# Antibody substitutions against a DUF2845 domain-containing protein

The target, a DUF2845 domain-containing protein from an uncultured Desulfobacter species: MRSYVNTYAFRCGDGKRNLASEGQHKYQILKDCGPPVSKEIVGVDESRGVYRIVEEWLYIINERGSKQMYLIKFDDKGIAVKIDWLGKQI

The starting antibody Fv: VH: EVKLEESGGGLVQPGGSMKLSCVASGFDFDNFEINWVRQSPEKGLEWVAEIQVEDDEEVTYYAESVKGRFTISSDKSKRSVYLQMNNLRAEDTGIYFCSLLQLPGYYWGQGTLVTVSS VL: QAVVTQESALTTSPGETVTLTCRSSTGTSVRRYIVNWVQEKPDHLFTGLIGGTNIRAPGVPARFSGSLIGDKAALTITGAQTDDEAIYFCALESSTDTVFGGGTKLTVL

Computed backbone of the complex, before any changes:
């Protein structure tokens, strides 16, 4: 099982000219990065203090010569509170 | 194993031109991001240019200090990235490295020295 | 246009934990960047240590780790060794450019 690494941000979008980062609203990320590969509505999760995680998006980004997987966790206000790198897609 | 090897540096007069090469192996040359970075005593490490290749598409970026004078390019058949440097100035003197960030990997070449002097 | 600030020099001893920091002088949190760390040894030998803020490159010893602490990026060496004596640069990568710090000279006595 791959270790999740909190990377805080990743490059996305056409020509990789945009940056998805913690603190951004999901609609900004959707605009800048396009649709994720998958979206999942999850139960209440208060990990990382008082944040409630209600939604997760999986991105597969073709960057720097490989396909990289990122998971974005959103709170109930639609704010990206955690971005994890899940490793290279094989 | 990923390897990067720079070449083409040397002595050149101000106003002259020079072309640097970065020969690369050990990764997918149809999809990559390679940067030129230079080091000088006066400015430390300074990013110069970036090329992103995704299949048949190519995007380039330049530091403001070299825009209009330098051109980064690639040649897939030779597995090479180039930096064409025109109208060289004394301030361009330094050791030029190509680097590749391909998560989780992060690779640098050994550098090639460019001296711009009368 | 951002200026990237690092300690100019730090001294540690074998076995100690040392933390090098990296910040933007514009007051922008480093959370708005991707942080990369590179080690320089004589003569101009560069080794990429950390990409994507805290993803360790293959072959880099586990004692090296990256993190964000407050408004700074950090490179932590847990159990420093004498051959860790080197200059360490951070680079702040945005969507359009990369800016390097001035480097931290780490001495291990």
């Amino acid at each position: 099982m791959r270790s999740y690494v909190n990377t805080y941000a990743f490059r996305c979008g056409d020509g990789k000219r945009n940056l998805a980062s913690e603190g951004q609203h999901k609609y900004q990320i959707l605009k800048d990065c396009g649709p994720p590969v998958s979206k999942e509505i999850v139960g209440v999760d208060e990990s990382r203090g008082v944040y409630r995680i209600v939604e997760e998006w999986l991105y597969i980004i073709n960057e720097r010569g490989s396909k990289q997987m990122y998971l974005i966790k959103f709170d109930d206000k639609g704010i990206a509170v955690k971005i994890d790198w899940l490793g290279k897609q094989i | 194993e990923v390897k990067l090897e720079e070449s083409g540096g040397g002595l050149v007069q101000p106003g002259g031109s020079m072309k640097l090469s970065c020969v690369a192996s050990g990764f997918d040359f149809d999809n990559f991001e390679i940067n030129w970075v230079r080091q000088s005593p006066e400015k430390g490490l300074e990013w110069v240019a970036e090329i992103q290749v995704e299949d048949d598409e190519e995007v380039t970026y330049y530091a403001e200090s070299v825009k209009g004078r330098f051109t980064i390019s690639s040649d897939k058949s030779k597995r090479s990235v180039y930096l064409q440097m025109n109208n060289l100035r004394a301030e361009d003197t330094g050791i030029y490295f190509c680097s590749l960030l391909q998560l989780p990997g992060y690779y640098w070449g050994q550098g090639t020295l460019v001296t711009v002097s009368s | 246009q951002a200026v990237v600030t690092q300690e100019s020099a730090l001294t540690t001893s074998p076995g100690e934990t040392v933390t090098l920091t990296c910040r933007s002088s514009t007051g922008t949190s480093v959370r708005r960047y991707i942080v990369n760390w590179v080690q320089e040894k004589p003569d101009h030998l560069f080794t990429g240590l950390i990409g994507g803020t805290n993803i360790r490159a293959p072959g880099v010893p586990a004692r090296f780790s990256g993190s964000l602490i407050g408004d700074k990026a950090a490179l932590t060496i847990t159990g420093a060794q004498t051959d860790d004596e080197a200059i360490y640069f951070c680079a702040l990568e945005s969507s359009t450019d990369t800016v390097f710090g001035g480097g931290t000279k780490l001495t291990v006595l």

The site combines target strands bearing R11, N62 and W85 with loops bearing Y8, K16 and R64. Initially, antibody glutamates form salt bridges with R11, K16 and R64, while the light chain packs against Y8 and its neighbours. Numbering is sequential along each chain, and residues without a heavy-chain or light-chain label belong to the target.

Every structure and outcome here is a computed prediction, untested by experiment. Each round modifies the best design so far, called the parent sequence.

## Round 1: heavy-chain Q102D and P104D

Would heavy-chain Q102D and P104D make the binder better? Probably not; predicted binding worsens, and the parent sequence stays. In CDR-H3, heavy-chain Q102 hydrogen-bonds to the R64 backbone and heavy-chain P104 rests against W85. With the aspartates, no reliable complex emerges. A carboxylate may be a poor replacement for proline beside tryptophan, though either substitution could be responsible.

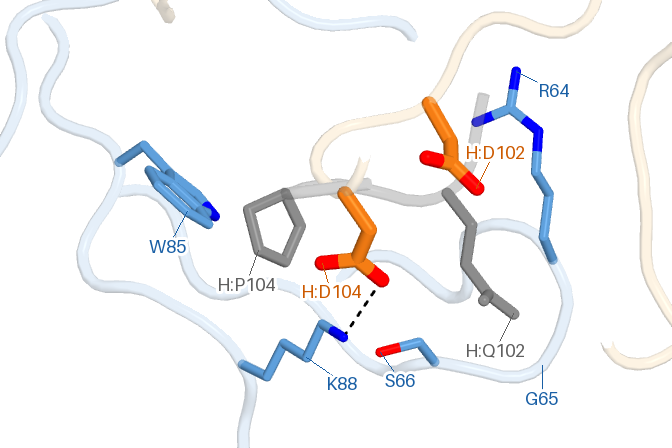
Heavy-chain Q102D and P104D near R64 and W85, with old side chains gray, new ones orange and target residues blue. In every panel, a dashed line is a polar contact in that particular model; only those that persist from model to model count as bonds in the text.

## Round 2: heavy-chain D56N and light-chain S94G

Stronger binder, weaker binder or no change: where do heavy-chain D56N and light-chain S94G belong? Stronger, by prediction, and both carry forward. Heavy-chain position 56 in CDR-H2 makes no lasting contact either way, and light-chain position 94 in CDR-L3 only grazes R11. Heavy-chain E33 gains a salt bridge with K16, so the benefit may be indirect.

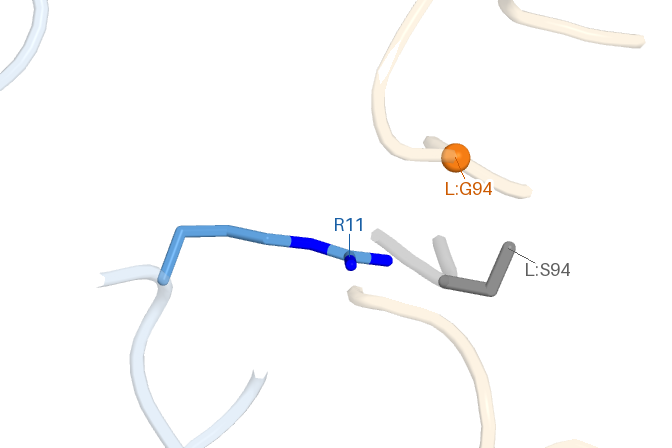
Light-chain S94G beside R11.

## Round 3: heavy-chain E54Y and L103H

Is there any binding benefit from heavy-chain E54Y and L103H? Yes, a predicted benefit, and both join the parent sequence. Heavy-chain E54 hydrogen-bonds to N62; the tyrosine instead packs against N62, E63 and G65 and hydrogen-bonds to the backbone from E63 to G65. A broad ring with a hydroxyl plausibly suits this exposed backbone. Heavy-chain H103 keeps the leucine's W85 packing but loses its backbone bond to Q68, and neighbouring CDR-H3 contacts also lapse.

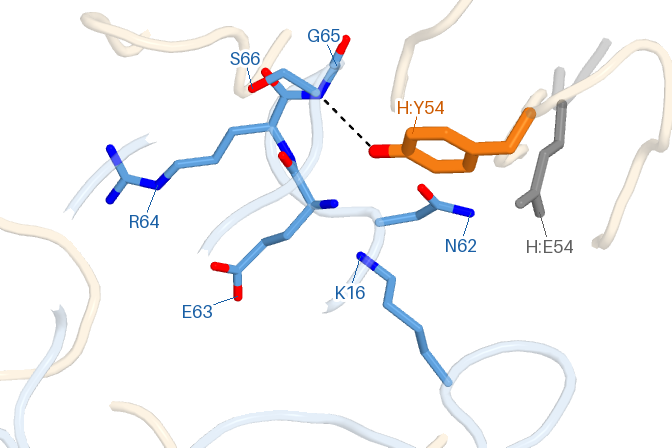
Heavy-chain E54Y beside K16 and N62 through S66.

## Round 4: light-chain G94D

Does light-chain G94D improve the modelled fit at the interface? No, predicted binding worsens sharply, and the glycine stays. It only brushes R11 and L19, yet with aspartate the complex cannot be placed reliably. A nearby arginine is no guarantee that an acid will help. Since serine was accommodated earlier, the extra bulk or charge is the likely trouble.

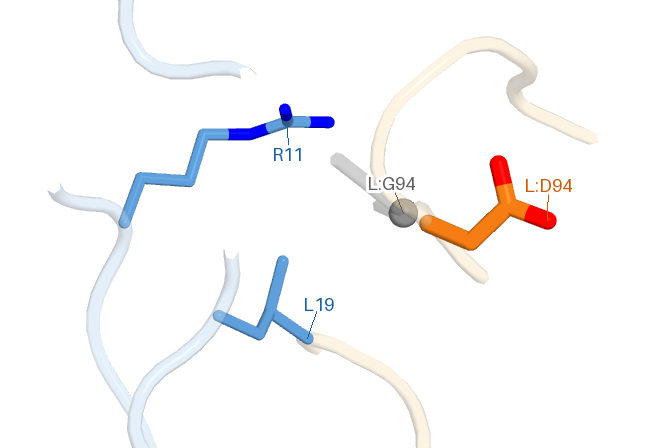
Light-chain G94D near R11 and L19.

## Round 5: heavy-chain E33N and light-chain S95I

Do heavy-chain E33N and light-chain S95I weaken predicted binding? Yes, greatly, and both are dropped. Heavy-chain E33 in CDR-H1 pairs with K16, while light-chain S95 touches R17 and bonds through its backbone to R11. The variant has no dependable binding arrangement. Asparagine cannot form the salt bridge, and branched isoleucine may crowd its neighbours.

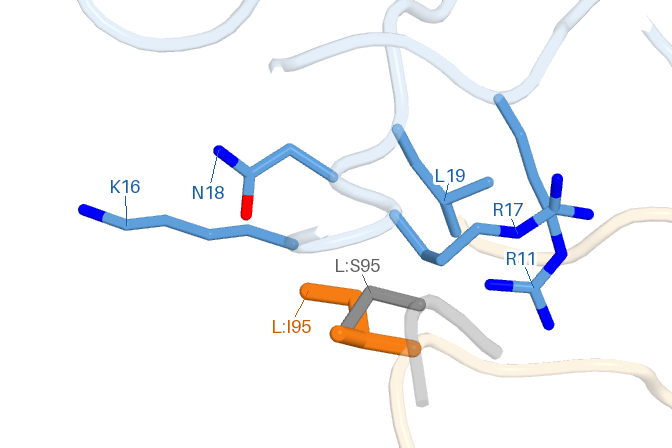
Light-chain S95I near R11, R17 and N18.

## Round 6: heavy-chain Y54L and light-chain G51L

Would heavy-chain Y54L and light-chain G51L make a better binder? Probably not; it looks far worse, and neither is kept. Leucine merely skims N62, giving up the tyrosine's packing and backbone bonds. Light-chain framework position 51 loses its faint touch on R64, and heavy-chain E33 switches from K16 to R64. Losing the tyrosine's contacts is a plausible cause.

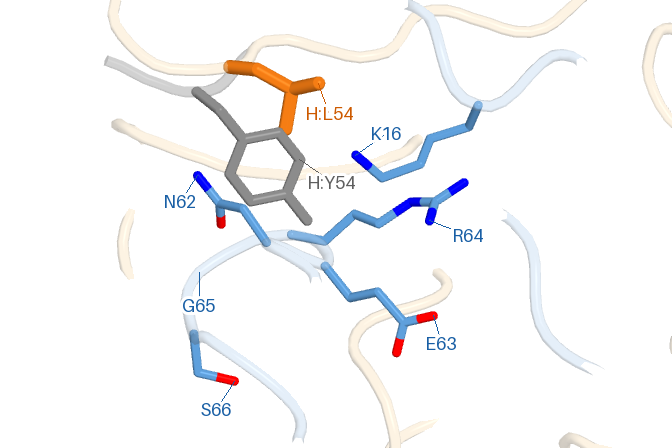
Heavy-chain Y54L beside N62 through G65.

## Round 7: heavy-chain Y54I and light-chain T53Y

Do heavy-chain Y54I and light-chain T53Y give a stronger binder, a weaker one or no change? A much weaker one is predicted, so the parent sequence stands. No convincing complex forms. Isoleucine has no hydroxyl to offer the E63 to G65 backbone, and tyrosine may be too large where light-chain T53, in CDR-L2, meets Y8.

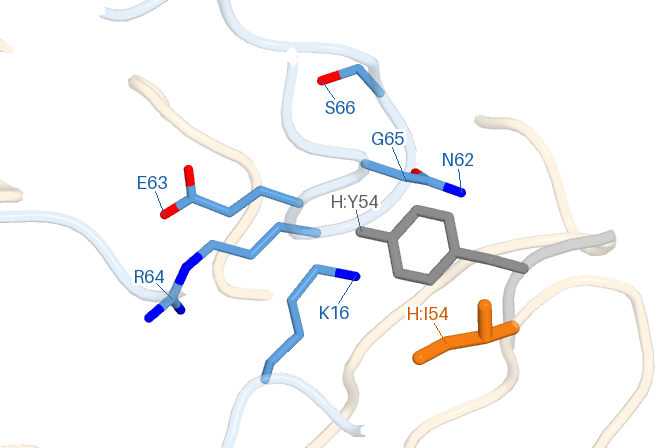
Heavy-chain Y54I beside N62 through G65.

## Round 8: light-chain N54S and A57F

Any binding benefit from light-chain N54S and A57F? Yes, a computed benefit, and both carry forward. In CDR-L2, serine preserves the asparagine's hydrogen bond to the N6 backbone with a smaller side chain. Phenylalanine just reaches R64, where alanine had no steady contact. These modest differences do not reveal which substitution helps.

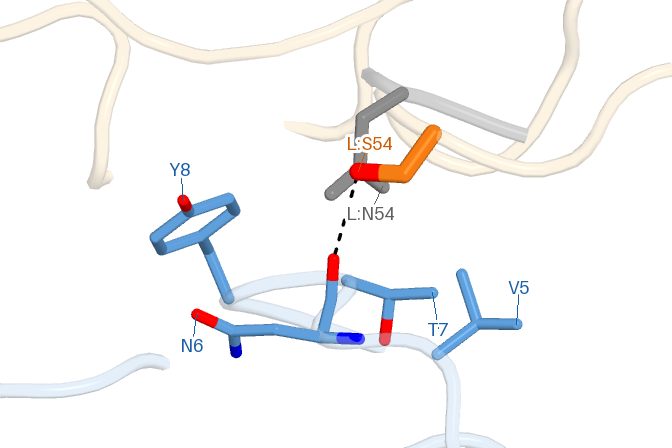
Light-chain N54S beside V5 through Y8.

## Round 9: heavy-chain E33T and light-chain S54Y

Do heavy-chain E33T and light-chain S54Y improve the modelled fit? No, predicted binding falls steeply, and both are discarded. The antibody finds no reliable placement. Threonine lacks the charge to pair with K16, and tyrosine may not fit where serine bonds to the N6 backbone.

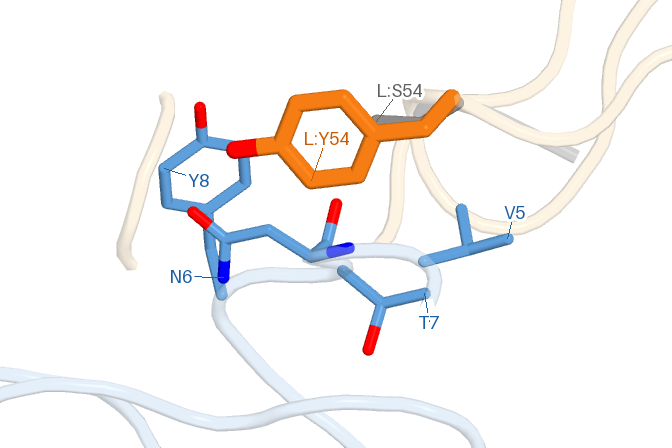
Light-chain S54Y near V5 through Y8, with the variant laid onto the earlier design's pose.

## Round 10: light-chain S54W and G94D

Do light-chain S54W and G94D make a weaker binder? Yes, far weaker in the prediction, and the parent sequence remains. The contacts with N6, R11 and L19 give way to an uncertain complex. Light-chain G94D was already damaging alone, so we learn little about tryptophan beside N6.

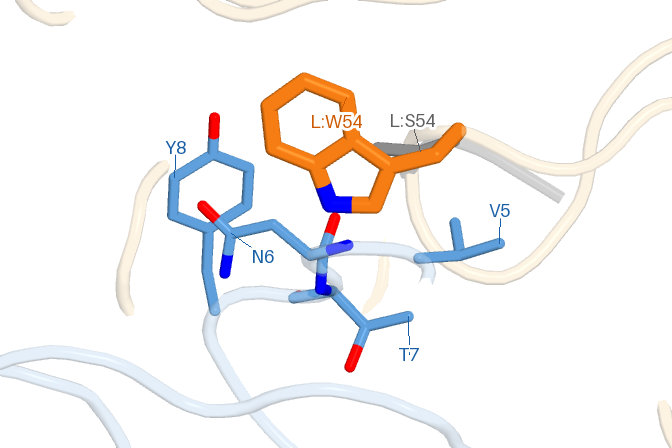
Light-chain S54W near V5 through Y8, with the variant laid onto the earlier design's pose.

## Round 11: heavy-chain N31R and light-chain I55L

Would heavy-chain N31R and light-chain I55L improve the binder? Probably not; it looks much worse, and neither survives. Heavy-chain N31 lies against G65, and light-chain I55 nestles among V5, T7 and W85. The variant gives no trustworthy arrangement. Arginine adds length and positive charge near an already basic surface, while leucine's different branching may spoil a snug fit.

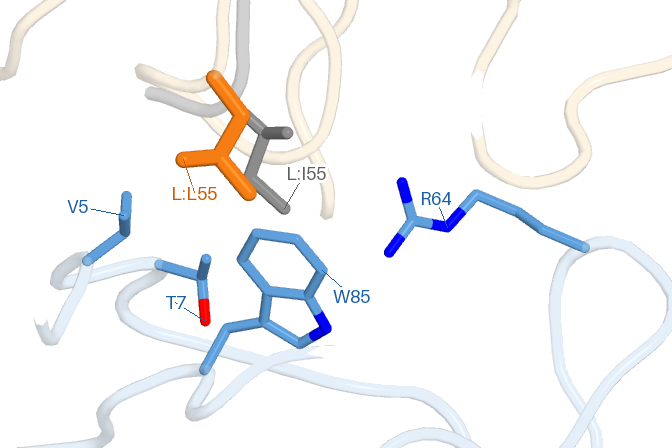
Light-chain I55L near V5, T7 and W85, with the variant laid onto the earlier design's pose.

## Round 12: heavy-chain Y54M and light-chain S95L

Stronger, weaker or unchanged: how would you sort heavy-chain Y54M with light-chain S95L? Much weaker, as modelled, and both are set aside. Methionine only grazes K16 and N62, leaving the tyrosine's backbone partners behind. Leucine packs against R17 and N18 but loses the serine's backbone bond to R11. Heavy-chain contacts with G15 also disappear, suggesting that the interface shifts.

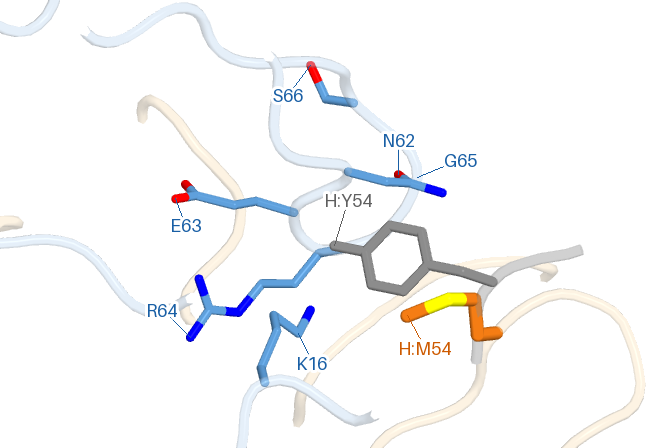
Heavy-chain Y54M near K16 and N62 through G65.

## Round 13: heavy-chain E33K and Q52W

Any binding benefit from heavy-chain E33K and Q52W? None; the pair is a large predicted liability and is rejected. Both original residues engage K16, the glutamate by charge and the glutamine by packing. Afterwards, no credible complex emerges. Lysine probably repels K16, and tryptophan may crowd it.

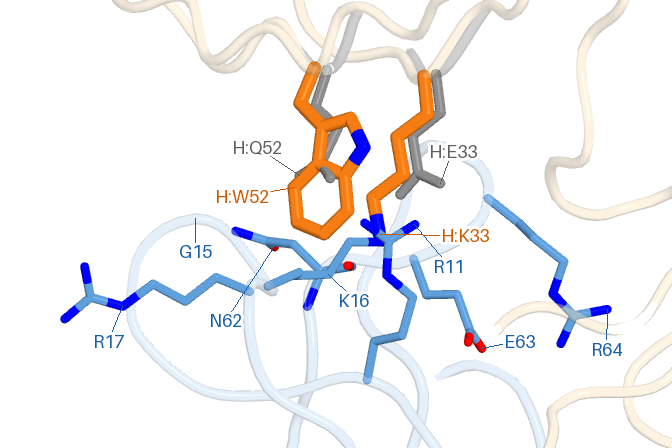
Heavy-chain E33K and Q52W near R11, K16 and R64, with the variant laid onto the earlier design's pose.

## Round 14: heavy-chain Y54S and light-chain S54N

Do heavy-chain Y54S and light-chain S54N improve modelled complementarity? No, predicted binding is far worse, and neither is adopted. The new heavy-chain serine scarcely reaches R64, suggesting that a hydroxyl needs the ring's reach. The restored light-chain asparagine keeps the N6 bond and adds contacts with T7 and Y8, but heavy-chain packing on G15 and K16 is lost.

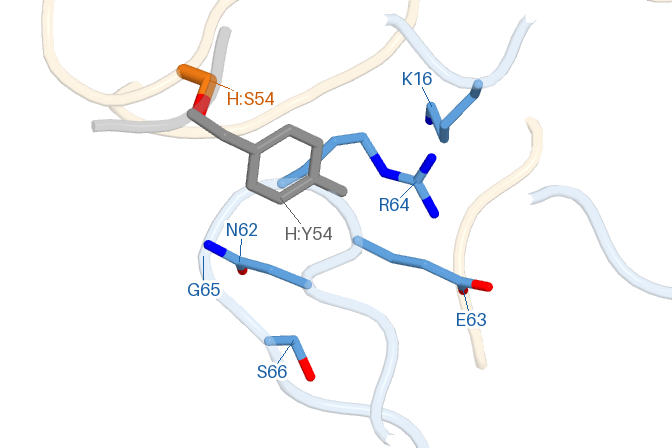
Heavy-chain Y54S beside N62 through G65.

## Round 15: heavy-chain H103A and light-chain G94A

Do heavy-chain H103A and light-chain G94A weaken the binder? Yes, severely by prediction, so the parent sequence holds. By now heavy-chain H103 packs against K88 and shares a backbone hydrogen bond with R64; the variant cannot be docked with confidence. Alanine removes the ring, and at light-chain position 94 it restricts the backbone near R11 and L19. Either could matter.

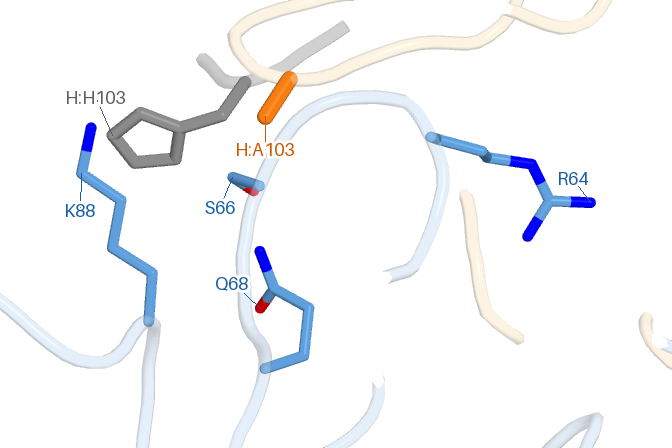
Heavy-chain H103A near R64 and K88.

## Round 16: heavy-chain L101P

Would heavy-chain L101P make the binder better? Probably, yes; predicted binding improves, and it enters the parent sequence. Proline packs against R64 as leucine did. Light-chain F57 now packs there too, and heavy-chain E33 meets E63, although heavy-chain H103 loses its backbone bond to R64. Proline may hold CDR-H3 in a shape that lets its neighbours settle closer.

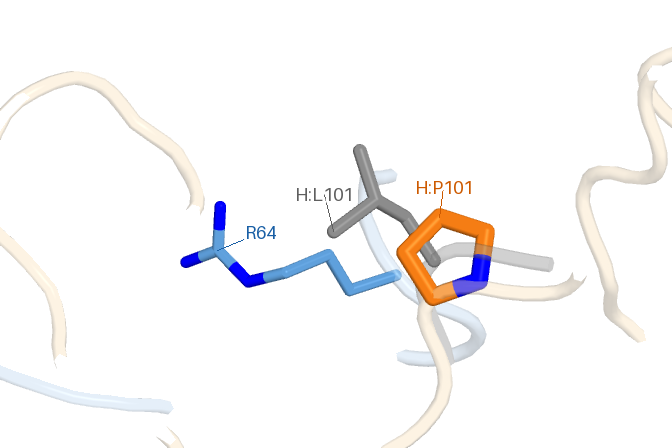
Heavy-chain L101P beside R64.

## Round 17: heavy-chain Q102T and light-chain T53M

Where do heavy-chain Q102T and light-chain T53M fall: stronger, weaker or unchanged? Weaker, by prediction, and both are dropped. The new threonine bonds through its backbone to R64, which glutamine only brushed, and methionine retains the Y8 packing. However, heavy-chain Y54 gains contact with K16 while losing its E63 backbone bond, and heavy-chain N31 leaves G65. The new contacts apparently fail to compensate.

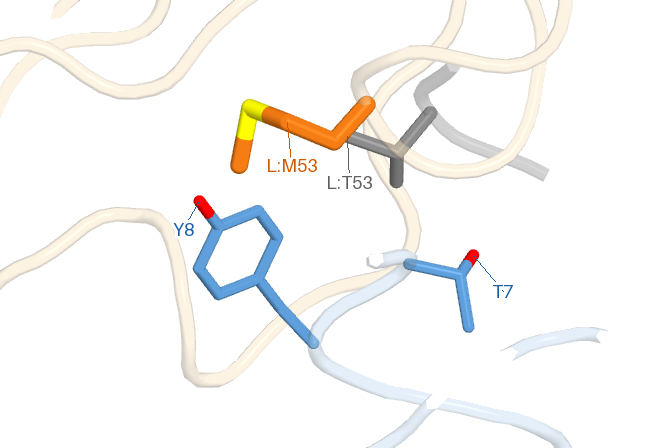
Light-chain T53M beside T7 and Y8.

## Round 18: heavy-chain F32M and light-chain S54N

Any binding benefit from heavy-chain F32M and light-chain S54N? None; the predicted loss is large, and neither is kept. Methionine loses the phenylalanine's light touch on G65. Asparagine retains the N6 bond and adds Y8 packing, but light-chain I55 leaves T7 and light-chain F57 leaves R64. The longer side chain may displace CDR-L2, though the methionine could equally disturb CDR-H1.

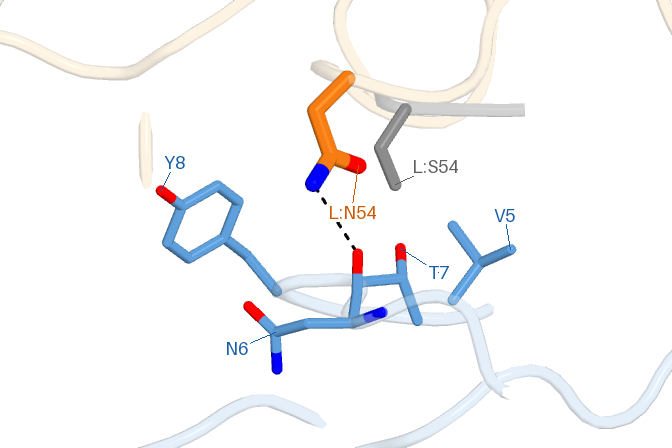
Light-chain S54N beside V5 through Y8.

## What this target wants

The best design comes from round 16 and is predicted to bind far better than the start, with a confidently modelled interface. It carries heavy-chain E54Y, D56N, L101P and L103H, and light-chain N54S, A57F and S94G.

Its sequence: VH: EVKLEESGGGLVQPGGSMKLSCVASGFDFDNFEINWVRQSPEKGLEWVAEIQVYDNEEVTYYAESVKGRFTISSDKSKRSVYLQMNNLRAEDTGIYFCSLPQHPGYYWGQGTLVTVSS VL: QAVVTQESALTTSPGETVTLTCRSSTGTSVRRYIVNWVQEKPDHLFTGLIGGTSIRFPGVPARFSGSLIGDKAALTITGAQTDDEAIYFCALEGSTDTVFGGGTKLTVL

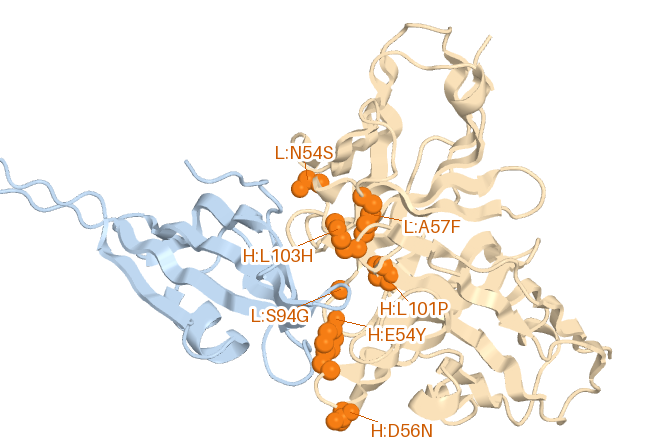
The final complex, with the target pale blue, the binder pale orange and side chains that differ from the start as orange spheres.

The predictions favor glutamates facing the target's basic residues: heavy-chain E33 at K16, and heavy-chain E50 and light-chain E93 at R11. For the N62 to G65 stretch, they favor heavy-chain Y54, which offers both packing and hydrogen bonding. Around R64, they favor the nonpolar rings of heavy-chain P101 and light-chain F57.

Elsewhere on the light chain, the favored design sets hydrophobic I34 against A9 through R11 and L19, I55 against T7 and W85, and L68 against Y8. It keeps light-chain positions 53, 54 and 95 small and polar, beside Y8, N6 and R17 respectively, with glycine at light-chain position 94.

The clearest thing to avoid is aspartate at light-chain position 94. The predictions also disfavor variants that replace heavy-chain E33 or Y54, enlarge those small light-chain residues, or put aspartates at heavy-chain positions 102 and 104. Those substitutions all come in pairs, so their individual costs remain uncertain.